# Reading the interface of a minibinder against a peptidase M15A domain

The starting design is a 66-residue helical minibinder that meets its target mainly through helices 2 and 4. The target is a peptidase M15A C-terminal domain-containing protein from Prevotellaceae.

Target sequence: MNRTINTIEKDFFLTPHFSLKEMTSSATATQLHITNCPNATQIARLKALCEHVLEPLRNRFGAIRITSGFRSERLNSALCANSLSQHTFGEAADIYVPNRERGLEMFHFICQHCTFDQLLLERKRKTPSFWLHVSYKSDRRYNRNMAVDLTDHYRDFK

Starting binder: LLEFLNDPDDPLAMIAELQKEYTPEEALKIIAEIRKELLKEAKSGEQRKKVERFYRVAKKLFEKFL

Folding the sequences together gives this model.
Amino acid sequence: MNRTINTIEKDFFLTPHFSLKEMTSSATATQLHITNCPNATQIARLKALCEHVLEPLRNRFGAIRITSGFRSERLNSALCANSLSQHTFGEAADIYVPNRERGLEMFHFICQHCTFDQLLLERKRKTPSFWLHVSYKSDRRYNRNMAVDLTDHYRDFK
Amino acid sequence: LLEFLNDPDDPLAMIAELQKEYTPEEALKIIAEIRKELLKEAKSGEQRKKVERFYRVAKKLFEKFL
Repeated sequence: MNRTINTIEKDFFLTPHFSLKEMTSSATATQLHITNCPNATQIARLKALCEHVLEPLRNRFGAIRITSGFRSERLNSALCANSLSQHTFGEAADIYVPNRERGLEMFHFICQHCTFDQLLLERKRKTPSFWLHVSYKSDRRYNRNMAVDLTDHYRDFK
Repeated sequence: LLEFLNDPDDPLAMIAELQKEYTPEEALKIIAEIRKELLKEAKSGEQRKKVERFYRVAKKLFEKFL
């Protein structure tokens, strides 16, 4: 009977504007048939990230697109990502940035109004595309507020 | 080895991954070792300047968080 599976996979809101499905969705996971389901601890961490960073950001800038949230260890490996990734702990999200100017506004807003662990503004190699990587530790004492705008250093390596 | 310094996107991606993977203290040790290995390969003053620029930028970024 498929009802048990469907019930376990049912979506719900972690915070007013961010749902479990949104924070766990991955085209790569779907394409490769990889299960991407967080446990209760990881869900609690996702909720904290949404509450303390993503909701304030959404309230200021309107709807934001999460390109990567929670990653199971198998999904993370399939994306060729570092095994220690905060995405695997439910502590991180990658946010689509339409252009550098909007990215900078979002970056500075987070720096000024949020507590966070890591915040990076990154450029996708050889493209006009950008993203923000942000992480939040649910034990607030361990948030390091480490912010780097890597797009500002492109000229330093020419 | 030095080829990764030819495209700015490559050293910036390395710095991003180091920040995500390591503490600032660990990252500083790693970039010091990378600097040493790159200097062994450098054959010209220009190549050495590229290595030192990478090291200076990366070091400044990680020291900010000590």

Below, residues numbered above 66 belong to the target and the rest to the binder. Helices 2 and 4 both lean against a target helix carrying H153, Y154 and F157, and both reach strand residues such as M146. Binder D7, D9 and D10 form salt bridges with target K126, R123 and R125, respectively.

Nothing here has been tested at the bench: the structures and all effects on binding are model predictions. Each variant is built on, and compared with, the best design so far, which I call the baseline.

## 1. P11I

Binder P11, early in helix 2, rests against target F157. With isoleucine here, the design ranks worse. I11 still touches F157, but Q19 loses its hydrogen bond to the M146 backbone and F54 loses contact with F157. The swap may shift how the helices sit.

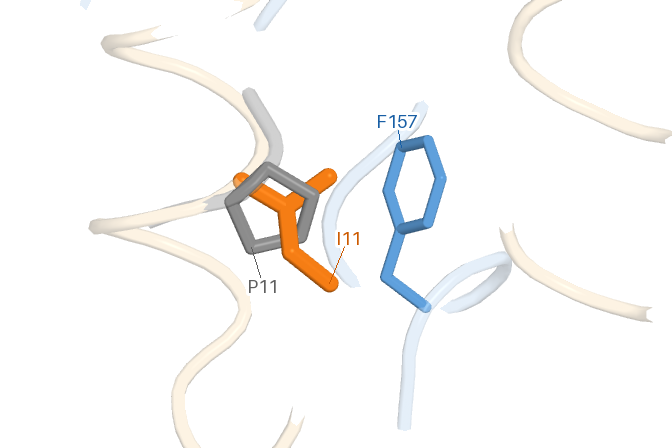
P11I beside target F157, with the old side chain in gray, the new one in orange and target residues in blue. These views use one predicted model apiece and draw its polar contacts as dashes; the discussion ignores those that don't recur across predictions.

## 2. T23Q, R53L, V57Y

Loop residue T23 only grazes target R144. In helix 4, R53 touches D156 and hydrogen bonds to the D156 and K158 backbone, while V57 sits against D156 and F157.

This variant is expected to be a much weaker binder, and the model cannot place it reliably. Leucine cannot make arginine's side-chain hydrogen bonds, and tyrosine may crowd valine's space, but the effects cannot be separated.

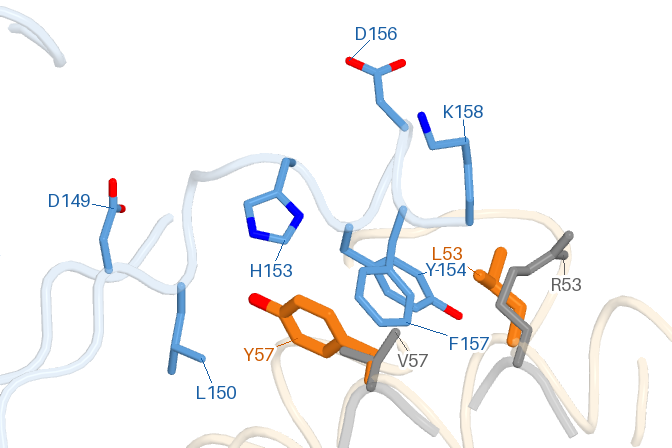
V57Y and R53L, with target residues including H153, D156, F157 and K158.

## 3. L12D, K20Q, R53K

L12 nestles against target H153, Y154 and F157. K20 lies along L120 and H133 and forms a salt bridge with E122, and R53 holds the backbone around D156.

The combination ranks far worse, with no trustworthy bound arrangement. Putting a charge among aromatic rings and removing a salt bridge are both plausible costs, though neither is isolated.

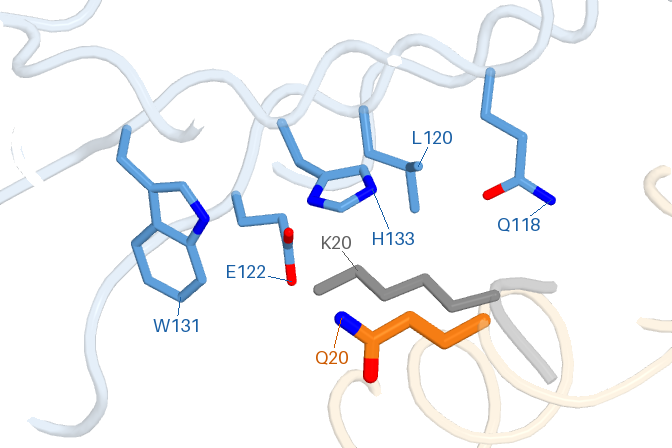
K20Q near target L120, E122 and H133, with the variant laid onto the earlier design's pose.

## 4. L61F

L61, in helix 4, contacts target V148 and H153. Phenylalanine is expected to hurt badly, and the docking becomes uncertain. The side chain is still hydrophobic, so the likelier problem is shape: a rigid ring may not fit where leucine does.

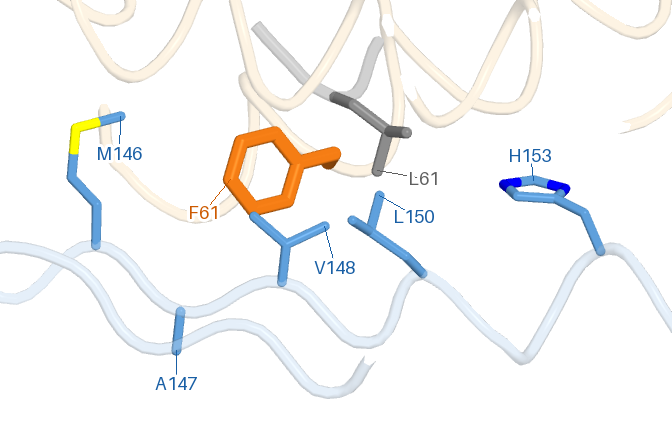
L61F with target residues including V148, L150 and H153.

## 5. K20A, V57L, L61V

These substitutions replace the lysine paired with target E122, the valine against D156 and F157, and the leucine against V148 and H153.

The modelled interaction gets far weaker, and no dependable pose emerges. Alanine cannot keep the salt bridge, and the other substitutions reshape the contact face of helix 4. Any of them could be responsible.

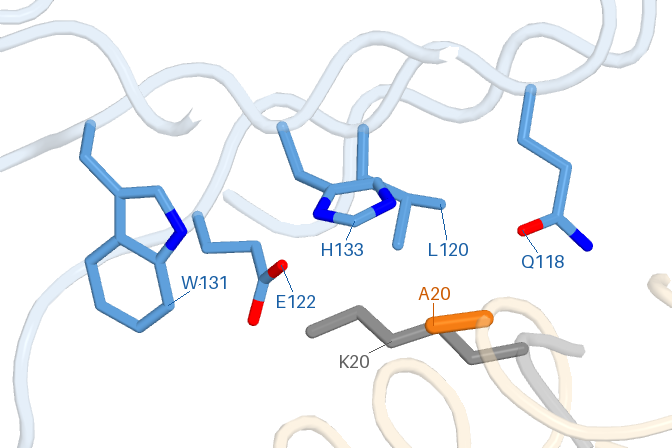
K20A with target Q118, L120, E122, W131 and H133.

## 6. F54K

F54, in helix 4, leans on target F157. The lysine variant ranks far worse and has no clear placement. Trading an aromatic ring for a flexible, charged chain probably costs nonpolar packing, perhaps within the binder too.

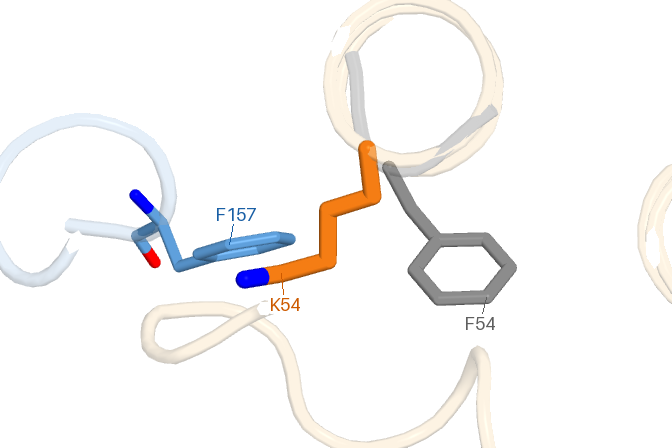
F54K near target F157, with the variant laid onto the earlier design's pose.

## 7. F54M

The same phenylalanine next to target F157 now becomes methionine. A much weaker binder is expected, again without a reliable pose. Since methionine is nonpolar, lysine's charge is unlikely to be the whole story, and the ring's size or shape seems to matter.

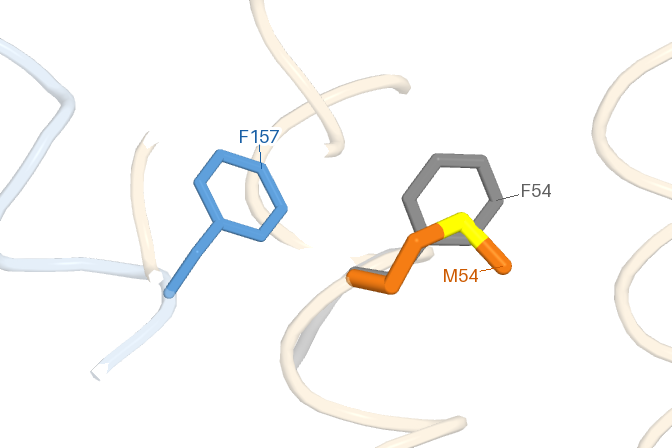
F54M near target F157, with the variant laid onto the earlier design's pose.

## 8. D9E, A16R, F54H

D9 forms a salt bridge with target R123, touches R125 and hydrogen bonds to the K126 backbone. A16 just brushes L120, E122 and L150, and F54 meets F157.

Together these substitutions are expected to hurt greatly, and the model finds no convincing complex. Losing F54 is costly on its own, but the longer side chains at 9 and 16 could contribute.

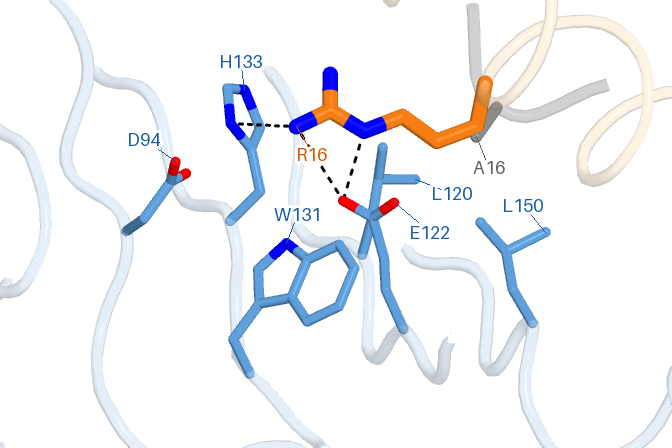
A16R with target residues including L120, E122 and L150.

## 9. P8S

P8, at the start of helix 2, is tucked against target Y154, F157 and K158. With serine, the modelled interaction gets much weaker. S8 loses those contacts and only skims R125. Proline probably supplies both a nonpolar surface for the aromatic rings and a rigid start to the helix.

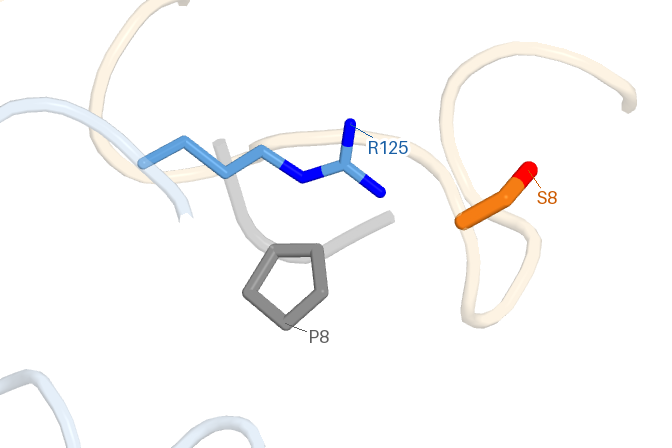
P8S near target R125, with the old binder laid onto the new pose.

## 10. F65V

F65, near the end of helix 4, covers target M146 and V148. Valine ranks far worse and leaves the binding mode unresolved. It is probably too short to reach across this hydrophobic patch.

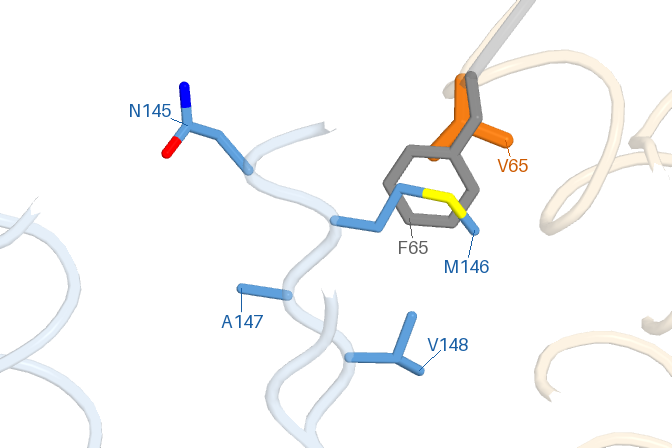
F65V with target N145, M146, A147 and V148.

## 11. L38A

L38 is in helix 3 and has no lasting contact with the target. Alanine is expected to help, so this variant becomes the baseline.

A38 also stays clear of the target. Elsewhere, D9 gains contact with Y154, and E21 gains a hydrogen bond to S83 while no longer resting on N82. A small adjustment of the binder's helices could be responsible, but the contacts do not establish a cause.

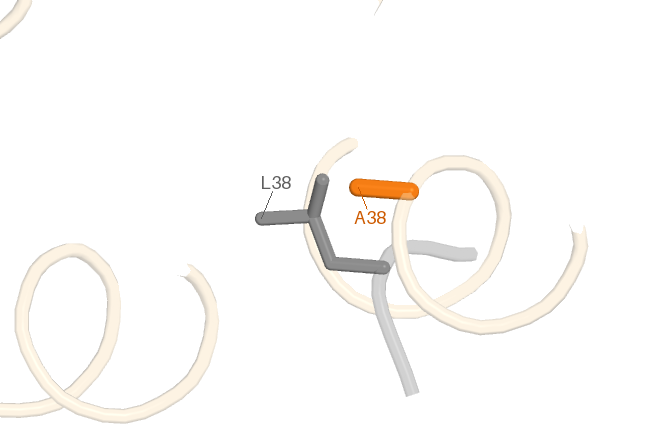
L38A, with no target residue close enough to be drawn.

## 12. K20F

K20, which touches target L120 and H133 and pairs with E122, is now changed alone. The design is expected to be a far weaker binder, and its position on the target is uncertain. Like glutamine and alanine, phenylalanine lacks the positive charge, which suggests that the salt bridge matters. The ring's bulk may add to the cost.

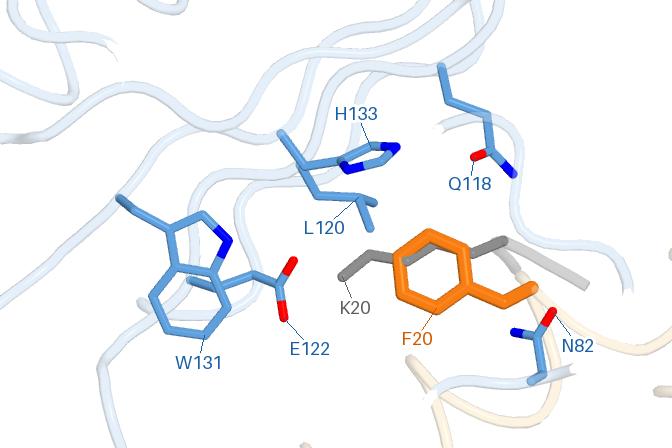
K20F with target residues including L120, E122 and H133.

## 13. E25K

E25, in helix 3, makes no consistent target contact. Reversing its charge leaves the ranking about the same, and the baseline stays. K25 finds no steady partner either, which likely explains the indifference.

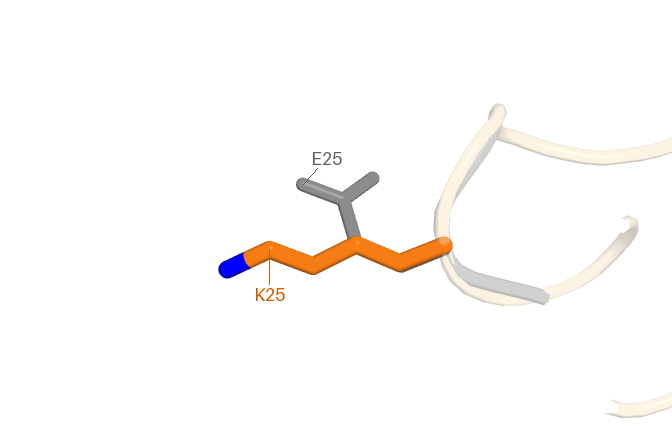
E25K, with no target residue near enough to show.

## 14. P11I

The proline against target F157 is replaced again, this time with L38A present. The variant ranks far worse.

I11 keeps the F157 contact and E21 settles back against N82. However, the D9 contact with Y154, the E21 hydrogen bond to S83 and the L61 contact with V148 disappear. As before, the cost seems to arise away from the substituted residue.

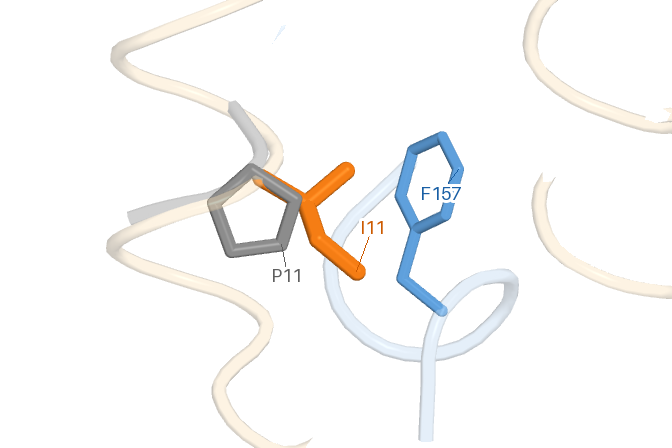
P11I next to target F157.

## 15. P8G, K64F, F65Y

P8 sits against target Y154, F157 and K158. In helix 4, K64 hardly reaches A147, and F65 lies over M146 and V148.

The modelled interaction weakens sharply, with no credible docking. Glycine removes the proline ring, as serine did, and tyrosine brings a hydroxyl to a nonpolar patch. The share of each substitution, including K64F, is unknown.

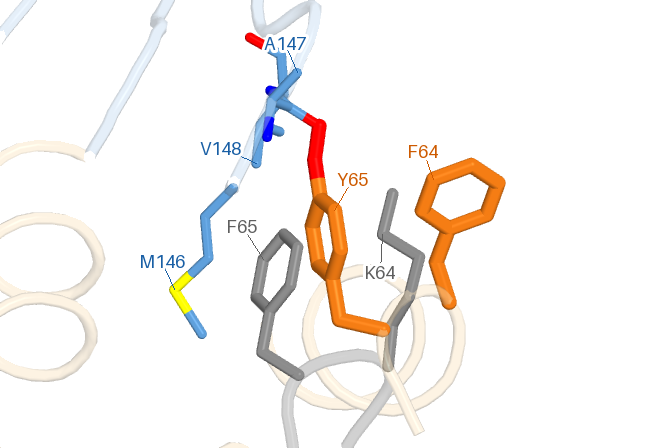
F65Y and K64F with target M146, A147 and V148.

## 16. P11I, Q19F, E21Q

All of these are in helix 2. P11 touches target F157, and E21 touches and hydrogen bonds to S83. Q19 lies against L120 and M146, with one hydrogen bond from its own backbone to Q118 and another to the M146 backbone.

This variant is expected to be a stronger binder, and all three substitutions join the baseline.

F19 gives up the M146 hydrogen bond but keeps the other contacts and reaches V148. I11 stays on F157, while Q21 has no steady partner. A16 gains contact with E122, I15 loses L150 and L61 loses V148. A ring on the hydrophobic strand surface is an appealing explanation, but Q19F is never tested alone. P11I is expected to hurt by itself, so it may be tolerated here without being useful.

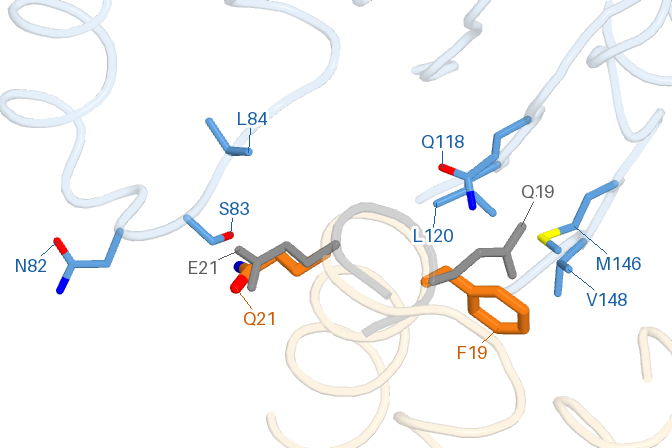
Q19F and E21Q with target residues including S83, Q118, L120, M146 and V148.

## 17. L1G

L1, at the binder's N-terminus, has no persistent target contact. Glycine ranks better and is carried into the baseline.

G1 does not engage the target either. R53 now touches F157 and hydrogen bonds to its backbone, while A16 loses E122. These distant shifts do not clearly explain the gain.

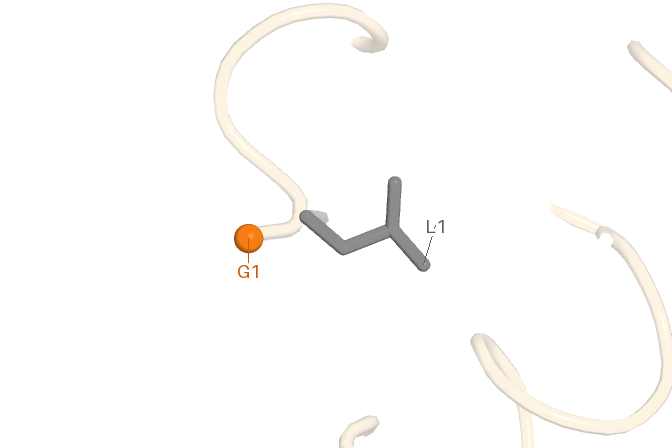
L1G, with no target residue within drawing range.

## 18. I15A, F19Y, F54V

I15, in helix 2, contacts target F157. F19 covers L120, M146 and V148 and has a backbone hydrogen bond to Q118. In this baseline, F54 only grazes F157.

The set is expected to hurt severely, so the baseline stays.

Y19 keeps the hydrophobic contacts and hydrogen bonds to the L119 and M146 backbone, though the Q118 hydrogen bond gives way to simple contact. V54 touches F157, but A15 merely brushes L150, and R53 loses its hold on F157. Thinner packing around F157, or inside the binder, may outweigh the new hydrogen bonds. No single substitution can be blamed.

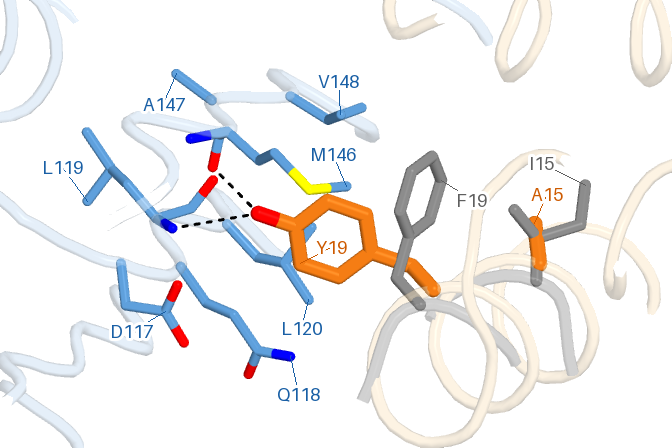
F19Y and I15A with target residues including Q118, L119, L120, M146 and V148.

## The best design

Variant 17 is the best overall, carrying L1G, P11I, Q19F, E21Q and L38A. It ranks far better than the start, and its interface is predicted with confidence.

Final binder: GLEFLNDPDDILAMIAELFKQYTPEEALKIIAEIRKEALKEAKSGEQRKKVERFYRVAKKLFEKFL

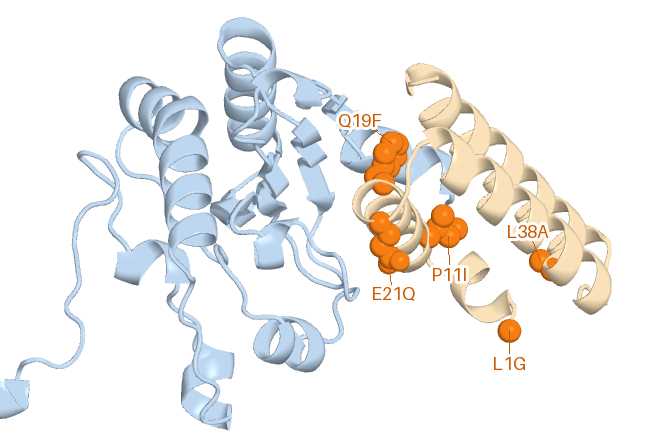
The final complex, with the target in pale blue, the binder in pale orange and side chains that differ from the start as orange spheres.

## What this target wants

The predictions favor a close-fitting nonpolar surround for target F157, supplied by binder P8, I11, L12, I15 and V57, with L12 and L61 also meeting H153. Single substitutions support proline at 8, phenylalanine at 54 and leucine at 61. F54 may matter largely for the binder's own packing, since its target contact fades.

On the strands, the predictions favor large hydrophobic side chains over M146 and V148. F65 has direct support, whereas F19 is supported only in combination. Lysine at 20 is preferred opposite E122. The best design also keeps acidic D7, D9 and D10 facing the basic R123, R125 and K126, and R53 bonding to the target backbone, although none is tested alone.

The models argue against removing the charge at 20, replacing P8 or F54, shrinking F65, enlarging L61 or introducing P11I by itself. Positions off the interface still deserve attention, since smaller residues at 1 and 38 are predicted to help without touching the target.